Biochemist: The target is a ParB-like nuclease from Xanthomonadales.

Target sequence: MSTSHVRHPLLSVAPDKLRPTQMTVGKAEVADKRNLWRSLGKKKRKELIDAHWFPGVIGPKGKVYIVDHHHLGLALLEEGVKSVPVMVQRDFSWLEQDVFWRTMEFNRWAHPYDEQGNRTGYDTIPVSLAKLADDPYRTLAARVRVSGGYSKDATPYAEFLWADFYRQQLKLQVGKVGAKTLQQALLLAHSHQAGYLPGWTGSIE

Starting minibinder sequence: MSVEEEAEEIAEEFEAEGYKVLAKLKTEEGYERSNWKEVTADEADKLEDEGKLNAFLIVRNGNLITYFKVDENGDLIAQQFPR

Computed backbone of the complex, before any changes:
């Protein structure tokens, strides 16, 4: 008997079983999220997890890939969280791996760019969140958004576009995002030069 | 009152259009207003490099823009709020 079934219930998945769809994070942003987590009591931690369902795709051999929340996912992995909710958007488990990645990128669910912002092959995307590399410009982009320099935007991987903008506009000393760099980045976020980026809120002048 | 709420109250005193930086040194106990000093962004980075910085704020138009603290390893951590 064919009973109509909801396409995708929430899955409970251990963070160490999540596969990324990008190569990098901002490691200082991950640290910022760990600090937030550590400041919360048990109730608030549950509320944070319940408010941040991981959008996922089932890939070859039934592996769970996440298409967003990589920084939170890595932070929770490092904090020893046992499971997170994944909302499965599509199931591509029957695809061969190369077809899977091309399909993912066509759907804007993969970002195969290294910590220098250069396009690489899909085989360089790590198989675990623990293997994500550090891009300090990605930290800067996140800190500017949290600081209100630009708005959160639904465009997939939008903050990587901001990271690339800052990579061209600034030179981070020793990969550090300090007060001067953040102040400059906030002013740049309000500049007309940033006007092509998703989440740009206009000039303040 | 939380550290964030105290910083928000401090920021309300600053009506400047530009981004202002306020620093709190490790030698100052507590987070009351008298422990925060307006500095340039360069001065805040110098204090951080010298190991003297405990925290800094960025404020604009009476609003707290962000709150940074120095953790036990000497690293700057941006204080984030749950959403």
């Amino acid at each position: 008997m064919s009973t109509s079934h909801v396409r995708h219930p929430l899955l409970s998945v251990a963070p160490d079983k999540l596969r990324p769809t990008q190569m990098t994070v901002g490691k200082a942003e991950v640290a910022d999220k760990r600090n937030l987590w550590r400041s919360l009591g048990k109730k608030k931690r549950k509320e944070l997890i319940d408010a941040h369902w991981f959008p996922g795709v089932i890939g070859p051999k039934g592996k769970v890939y996440i298409v967003d929340h990589h920084h939170l996912g890595l932070a929770l992995l490092e904090e020893g969280v046992k499971s997170v909710p994944v909302m499965v958007q599509r199931d591509f488990s029957w695809l061969e791996q190369d077809v899977f990645w091309r399909t993912m990128e066509f759907n804007r669910w993969a970002h195969p760019y290294d910590e220098q912002g250069n396009r690489t092959g899909y085989d360089t995307i790590p198989v675990s969140l623990a293997k994500l590399a550090d891009d300090p410009y990605r930290t800067l982009a996140a800190r500017v958004r949290v600081s209100g320099g630009y708005s959160k935007d639904a465009t997939p991987y939008a903050e990587f576009l901001w990271a690339d903008f800052y990579r061209q506009q600034l030179k981070l000393q020793v990969g550090k995002v300090g007060a001067k760099t953040l102040q400059q980045a906030l002013l740049l976020a309000h500049s007309h030069q940033a006007g092509y980026l998703p989440g740009w809120t206009g000039s303040i002048e | 009152m939380s550290v964030e709420e105290e910083a928000e109250e401090i920021a309300e005193e600053f009506e400047a259009e530009g981004y202002k930086v306020l620093a709190k040194l490790k030698t100052e106990e507590g987070y009351e207003r008298s422990n925060w000093k307006e500095v340039t962004a360069d001065e805040a980075d110098k204090l951080e490099d010298e190991g003297k910085l405990n925290a800094f704020l960025i404020v604009r138009n009476g609003n707290l823009i962000t709150y940074f603290k120095v953790d036990e390893n000497g690293d700057l951590i941006a204080q984030q709020f749950p959403r």

Structural biologist: All structures and binding effects here are computed predictions, not experimental measurements.

Biochemist: What does the binder mutation Asp42Leu do?

Structural biologist: Asp42, in helix 2, forms a salt bridge with target Lys180. The variant underperforms the starting design in silico. Leucine only grazes that lysine, and losing the charge pair probably explains the result.

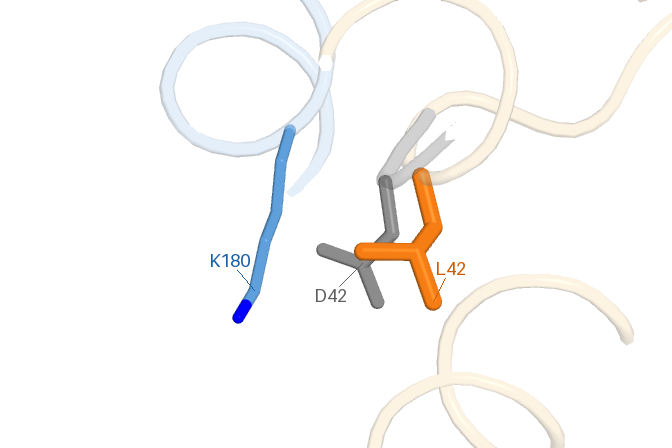
Asp42Leu beside target Lys180, with the old side chain gray, the new one orange and target residues blue. In every panel, a dashed line is a polar contact in that particular model; some don't hold up in repeat predictions, and the text doesn't count them.

Biochemist: And Ile58Ala, in strand 2?

Structural biologist: Ile58 rests against target Leu182 and Leu186. Predicted affinity falls sharply, and no reliable binding arrangement emerges. Alanine may leave a hollow beside these hydrophobic residues.

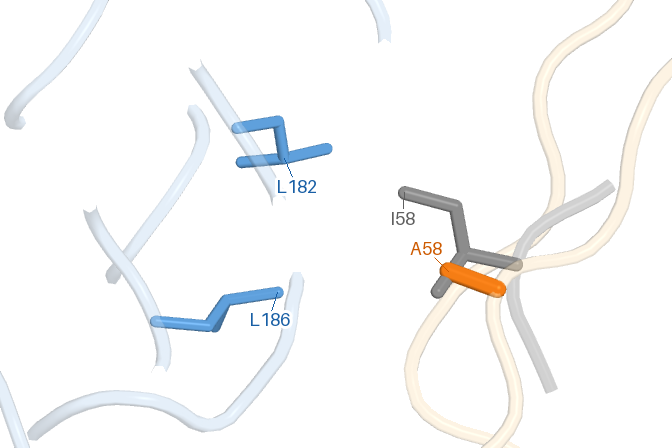
Ile58Ala with target Leu182 and Leu186.

Biochemist: What about Lys69Thr, in strand 3?

Structural biologist: Lys69 hydrogen-bonds to target Asn35. The modelled interface improves, making this the running best. Threonine has no persistent target contact, and binder Ile58 loses touch with target Leu186, so the contacts don't explain the gain.

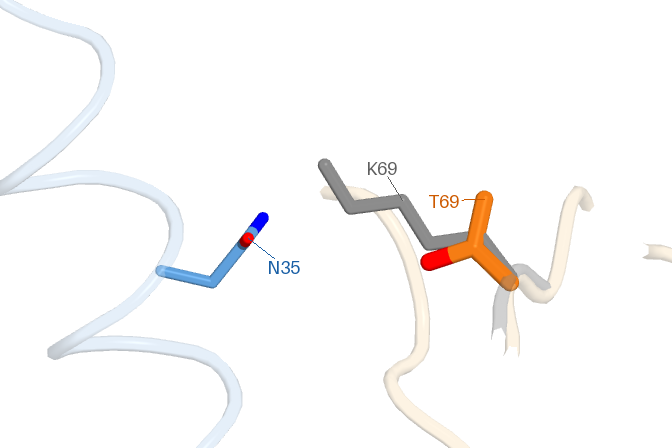
Lys69Thr with target Asn35.

Biochemist: Building on that, how does Ala44Val/Ala78Gln fare?

Structural biologist: Ala44, in helix 2, brushes target Ala179. Ala78, in strand 4, lies against target Arg143 and hydrogen-bonds through its backbone to target Asp32. The pair is predicted to destabilize the complex greatly. The binder cannot be placed confidently, and this variant alone cannot separate the mutations' effects.

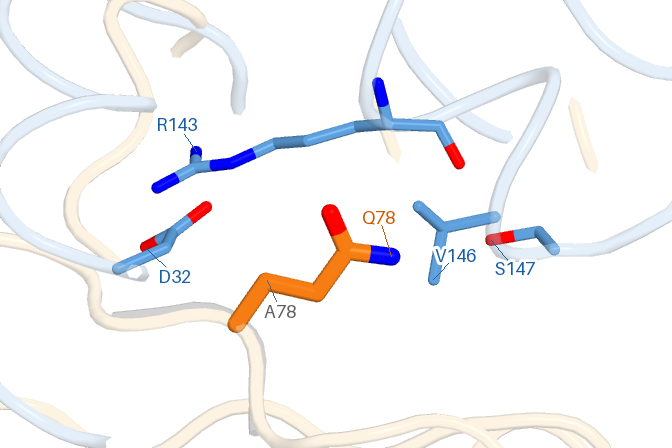
Ala78Gln laid onto the earlier design's pose, with target Asp32, Arg143, Val146 and Ser147.

Biochemist: And Ala78Gln alone?

Structural biologist: Replacing just that alanine beside target Asp32 and Arg143 is expected to enhance affinity, so Gln78 joins Thr69 in the running best. It keeps alanine's contacts, reaches target Val146, and hydrogen-bonds to target Ser147 and the Arg143 backbone. Its amide apparently satisfies polar groups that alanine cannot. This also implicates Val44 in the preceding loss.

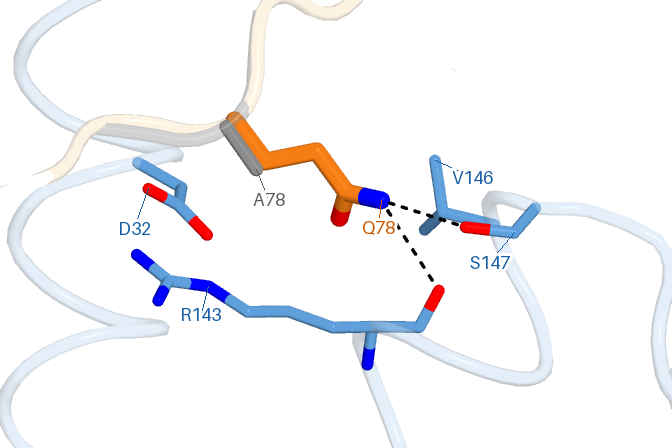
Ala78Gln with target Asp32, Arg143, Val146 and Ser147.

Biochemist: What happens with Ala41Leu/Ile77Glu?

Structural biologist: Ala41, in helix 2, sits against target Ala179 and Lys180, while Ile77, in strand 4, meets target Ala31 and Asn35. The variant heavily underperforms the running best in silico, with no dependable pose. Crowding by leucine or a charge near target Asp32 could be responsible, but neither is isolated.

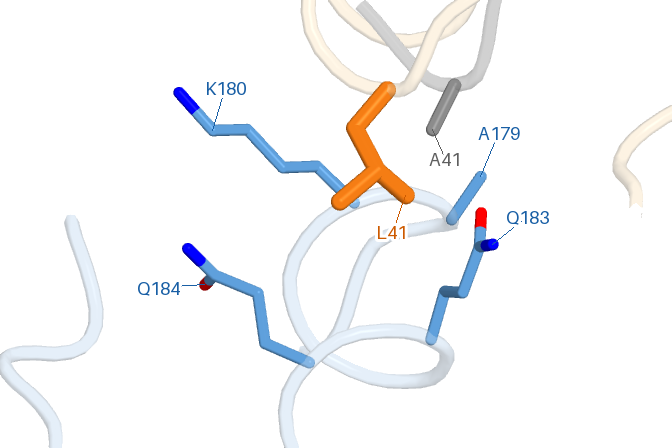
Ala41Leu with target Ala179, Lys180, Gln183 and Gln184.

Biochemist: How about Ala41Arg/Asp42Leu?

Structural biologist: Both original residues touch target Lys180, Asp42 through its salt bridge, and Ala41 also meets target Ala179. Predicted affinity falls steeply, and the binder's placement becomes uncertain. Leu42 is already unfavorable in the starting design, and arginine might add repulsion near the lysine.

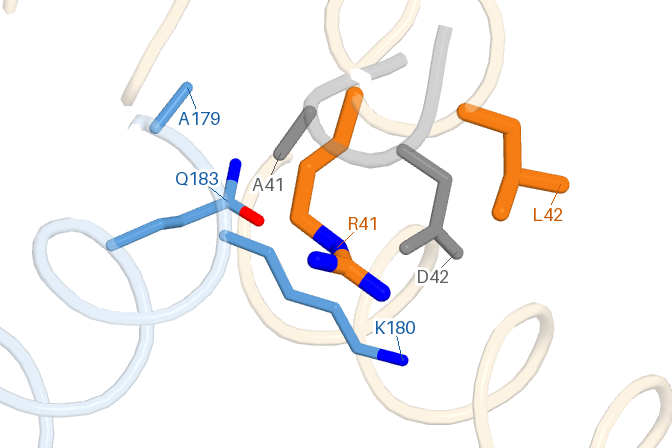
Ala41Arg/Asp42Leu laid onto the earlier design's pose, with target Ala179, Lys180 and Gln183.

Biochemist: What does Gln78Phe do?

Structural biologist: Gln78 hydrogen-bonds to target Asp32, Arg143 and Ser147. The modelled interface deteriorates severely. Phenylalanine contacts target Asp32, Arg143 and Val146 but makes none of those bonds, and binder Leu76 loses its backbone bond to target Arg143. Aromatic packing seems a poor substitute for this network.

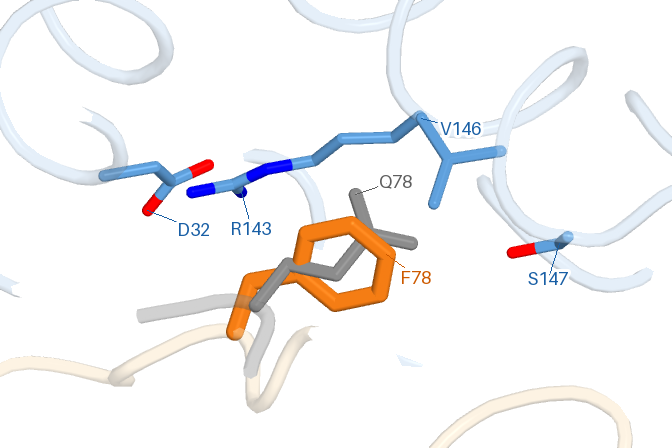
Gln78Phe with target Asp32, Arg143, Val146 and Ser147.

Biochemist: And Tyr19Phe/Ala41Val?

Structural biologist: Tyr19, in a loop, lies on target Leu186 and Leu187, its backbone bonding to target Gln183. Ala41 adjoins target Ala179 and Lys180. Together the mutations are expected to reduce affinity greatly. Phe19 only skims the target, while Val41 adds contact with target Gln183, and binder Asp42 and Asp45 lose packing. The missing hydroxyl, valine's bulk or both could matter.

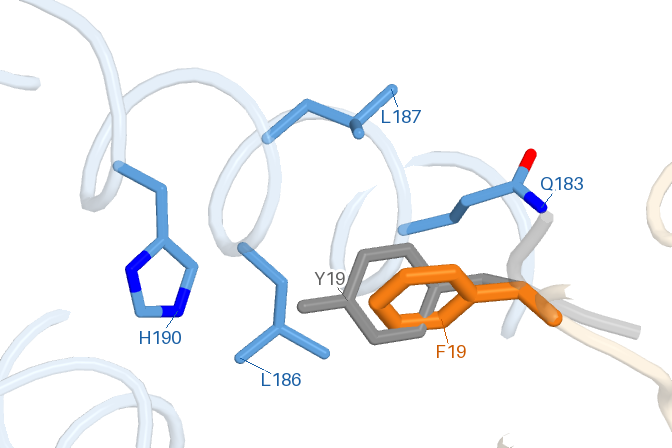
Tyr19Phe with target Gln183, Leu186, Leu187 and His190.

Biochemist: What about Gln78Ile?

Structural biologist: Glutamine's side chain bonds to target Ser147 and the Arg143 backbone. With isoleucine, predicted affinity falls far below the running best. The backbone bond to target Asp32 and contact with target Val146 survive, which suggests that the amide's hydrogen bonds are the important loss.

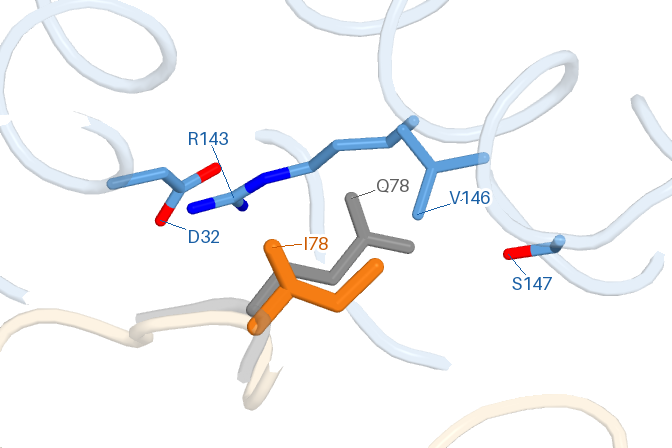
Gln78Ile with target Asp32, Arg143, Val146 and Ser147.

Biochemist: How does Thr66Ile, in strand 3, compare?

Structural biologist: Thr66 makes only glancing contact with target Ser147 and Leu182. The mutation is predicted to destabilize the complex substantially. Isoleucine packs against both and against target Leu186, but binder Gln78 loses its bond to the target's Arg143 backbone, and binder Ile77 leaves target Ala31. The extra bulk may displace strand 4.

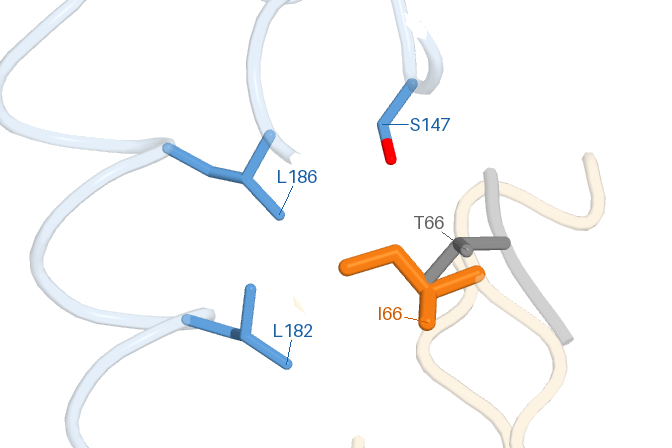
Thr66Ile with target Ser147, Leu182 and Leu186.

Biochemist: And Leu76Lys, in strand 4?

Structural biologist: Leu76 bonds through its backbone to target Arg143. The variant underperforms in silico. Lysine keeps that bond and adds one to the target's Val177 backbone, but the salt bridge between binder Glu48 and target Lys176 disappears, perhaps outweighing the addition.

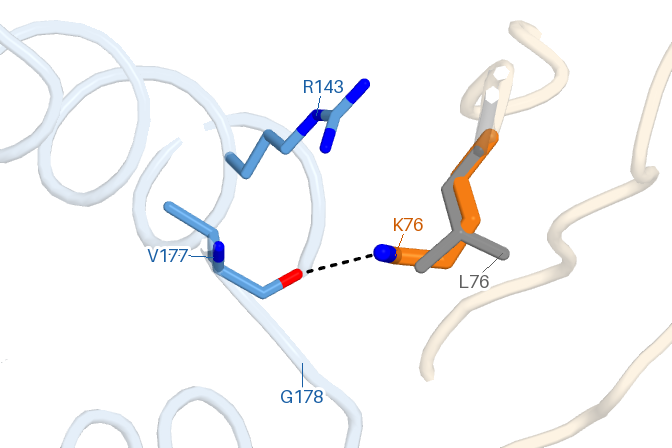
Leu76Lys with target Arg143, Val177 and Gly178.

Biochemist: What does Leu76Ala do there?

Structural biologist: Again the starting point is leucine's backbone bond to target Arg143, and the modelled interface deteriorates. Alanine preserves the bond, yet the same salt bridge goes. Since both replacements share that loss, leucine may help position the charge pair.

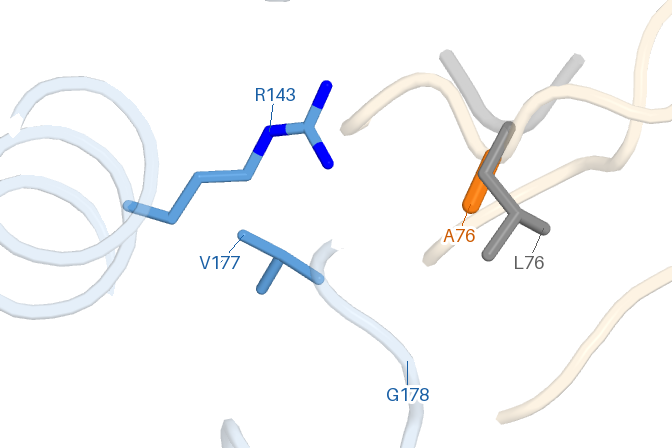
Leu76Ala with target Arg143, Val177 and Gly178.

Biochemist: And next door, Ile77Lys?

Structural biologist: Ile77 touches target Ala31 and Asn35. Predicted affinity is essentially unchanged, and the running best keeps isoleucine. Lysine retains only the Ala31 contact, and binder Gln79 loses a hydrogen bond to target Asn35. Lysine's long hydrocarbon stem may partly stand in for isoleucine.

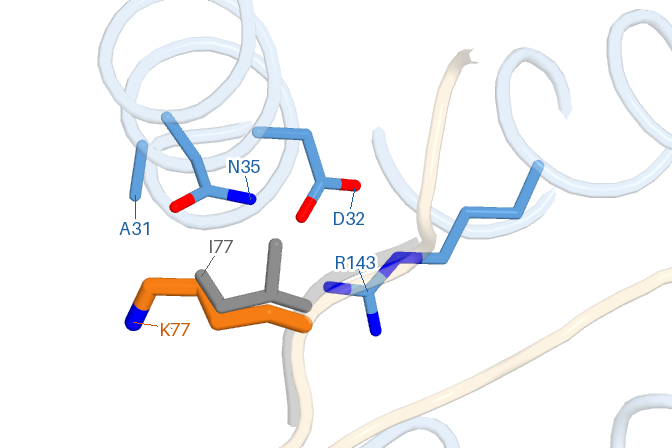
Ile77Lys with target Ala31, Asp32, Asn35 and Arg143.

Biochemist: What happens with Glu48Asp/Pro82Trp?

Structural biologist: Glu48, in helix 2, pairs with target Lys176, and Pro82, in the binder's tail, touches target Leu36. The variant outperforms the running best in silico, so both mutations carry forward. Asp48 keeps the salt bridge, while Trp82 settles against target Leu40 and Leu48. Covering those leucines with a broad ring plausibly helps, though neither mutation is assessed alone.

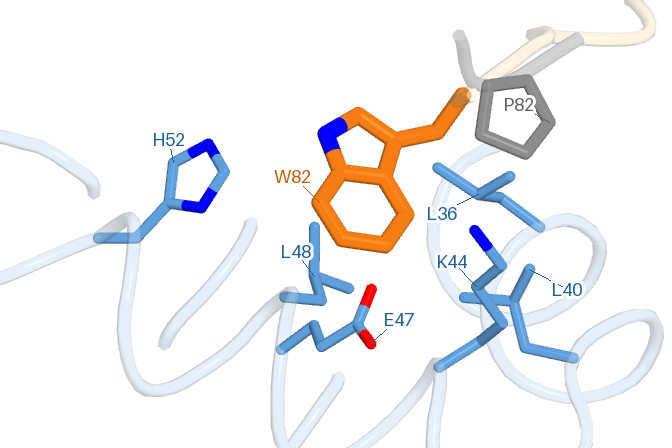
Pro82Trp with target Leu36, Leu40, Leu48 and their neighbors.

Biochemist: How about Asp45Ile, in helix 2?

Structural biologist: Asp45 nestles against target Gly178 and Ala179 and hydrogen-bonds to the backbone of target Ala179 and Lys180. The mutation is expected to reduce affinity sharply. The binder adopts a different pose, with Ile45 against target Leu10, Leu11, Ser12 and Trp53. Aspartate probably caps the exposed backbone NH groups where a target helix begins, which isoleucine cannot do.

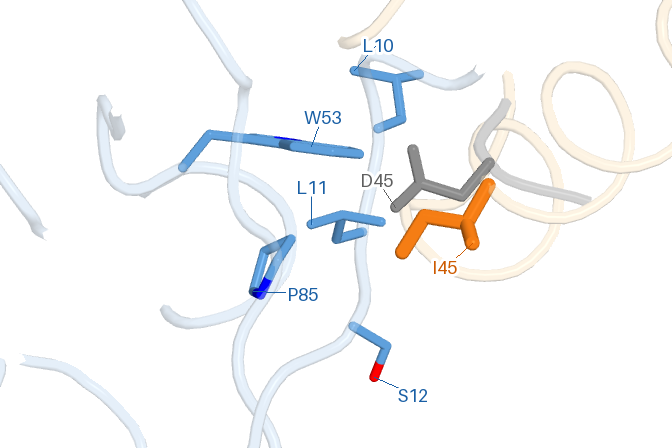
Asp45Ile with the old binder laid onto the new pose, near target Leu10, Leu11, Ser12 and Trp53.

Biochemist: And Asp45Ser?

Structural biologist: This replaces the same carboxylate bonded to target Ala179 and Lys180. The variant underperforms by a wide margin in silico and yields no convincing pose. Polarity alone seems insufficient, as serine lacks aspartate's reach and charge.

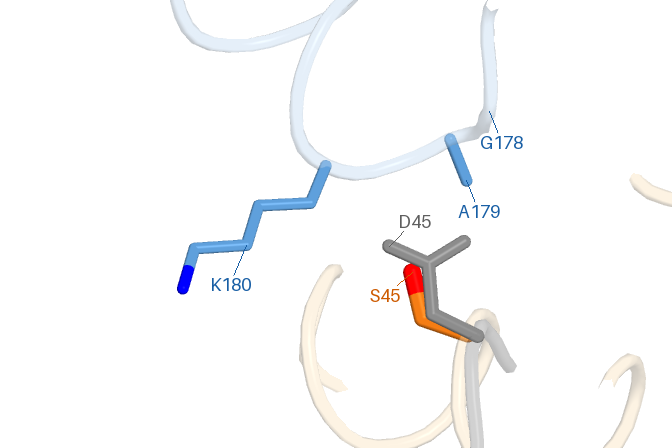
Asp45Ser with target Gly178, Ala179 and Lys180.

Biochemist: What does Gln78Tyr do?

Structural biologist: Gln78 links target Asp32, Arg143 and Ser147 through hydrogen bonds. The modelled interface deteriorates drastically. Tyrosine leans on target Asp32 and Val146 without those bonds, and binder Leu76 loses its bond to target Arg143. Like phenylalanine and isoleucine, it apparently cannot replace the amide, despite its hydroxyl.

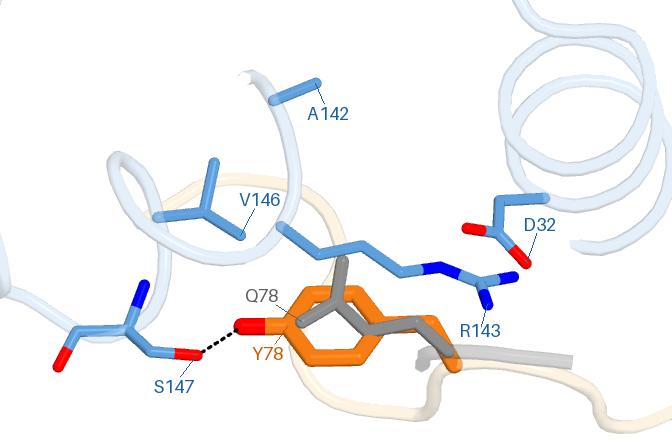
Gln78Tyr with target Asp32, Ala142, Arg143, Val146 and Ser147.

Biochemist: Which design comes out best overall?

Structural biologist: The one carrying Glu48Asp/Lys69Thr/Ala78Gln/Pro82Trp. It far outperforms the starting design in silico, and its interface is predicted with confidence.

Final sequence: MSVEEEAEEIAEEFEAEGYKVLAKLKTEEGYERSNWKEVTADEADKLDDEGKLNAFLIVRNGNLITYFTVDENGDLIQQQFWR

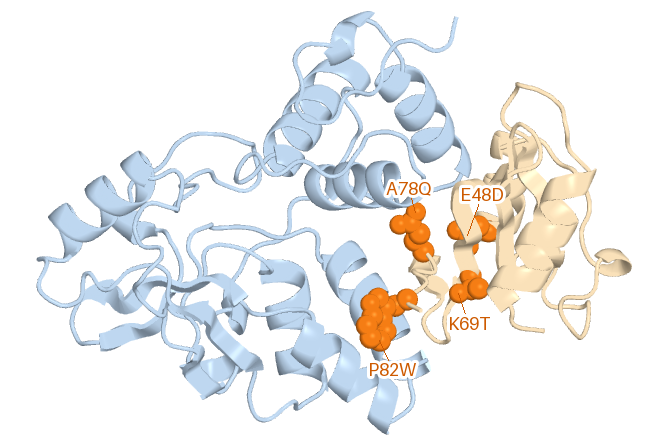
The final complex, with the target pale blue, the binder pale orange and side chains that differ from the start as orange spheres.

Biochemist: So what does this target want from a binder?

Structural biologist: The predictions favor two polar anchors on the binder. Asp45 meets the start of the target helix at Ala179 and Lys180, flanked by acidic residues at binder positions 42 and 48 that pair with target Lys180 and Lys176. Gln78 offers an amide to target Ser147 and the Arg143 backbone, while its own backbone holds target Asp32.

Around these, they favor hydrophobic packing: binder Ile58 and Phe68 on target Leu182, binder Tyr19 on target Leu186 and Leu187, and possibly binder Trp82 on target Leu40 and Leu48. In the binder, leucine is preferred at 76 and threonine over lysine at 69, while 77 tolerates lysine.

They disfavor hydrophobic replacements at binder positions 42, 45 and 78, serine at 45, alanine at 58, and added bulk at 66 and probably 44. Larger residues at 41 are suspect, though they appear only alongside other mutations. In these models, extra packing does not pay when it costs the anchors their hydrogen bonds.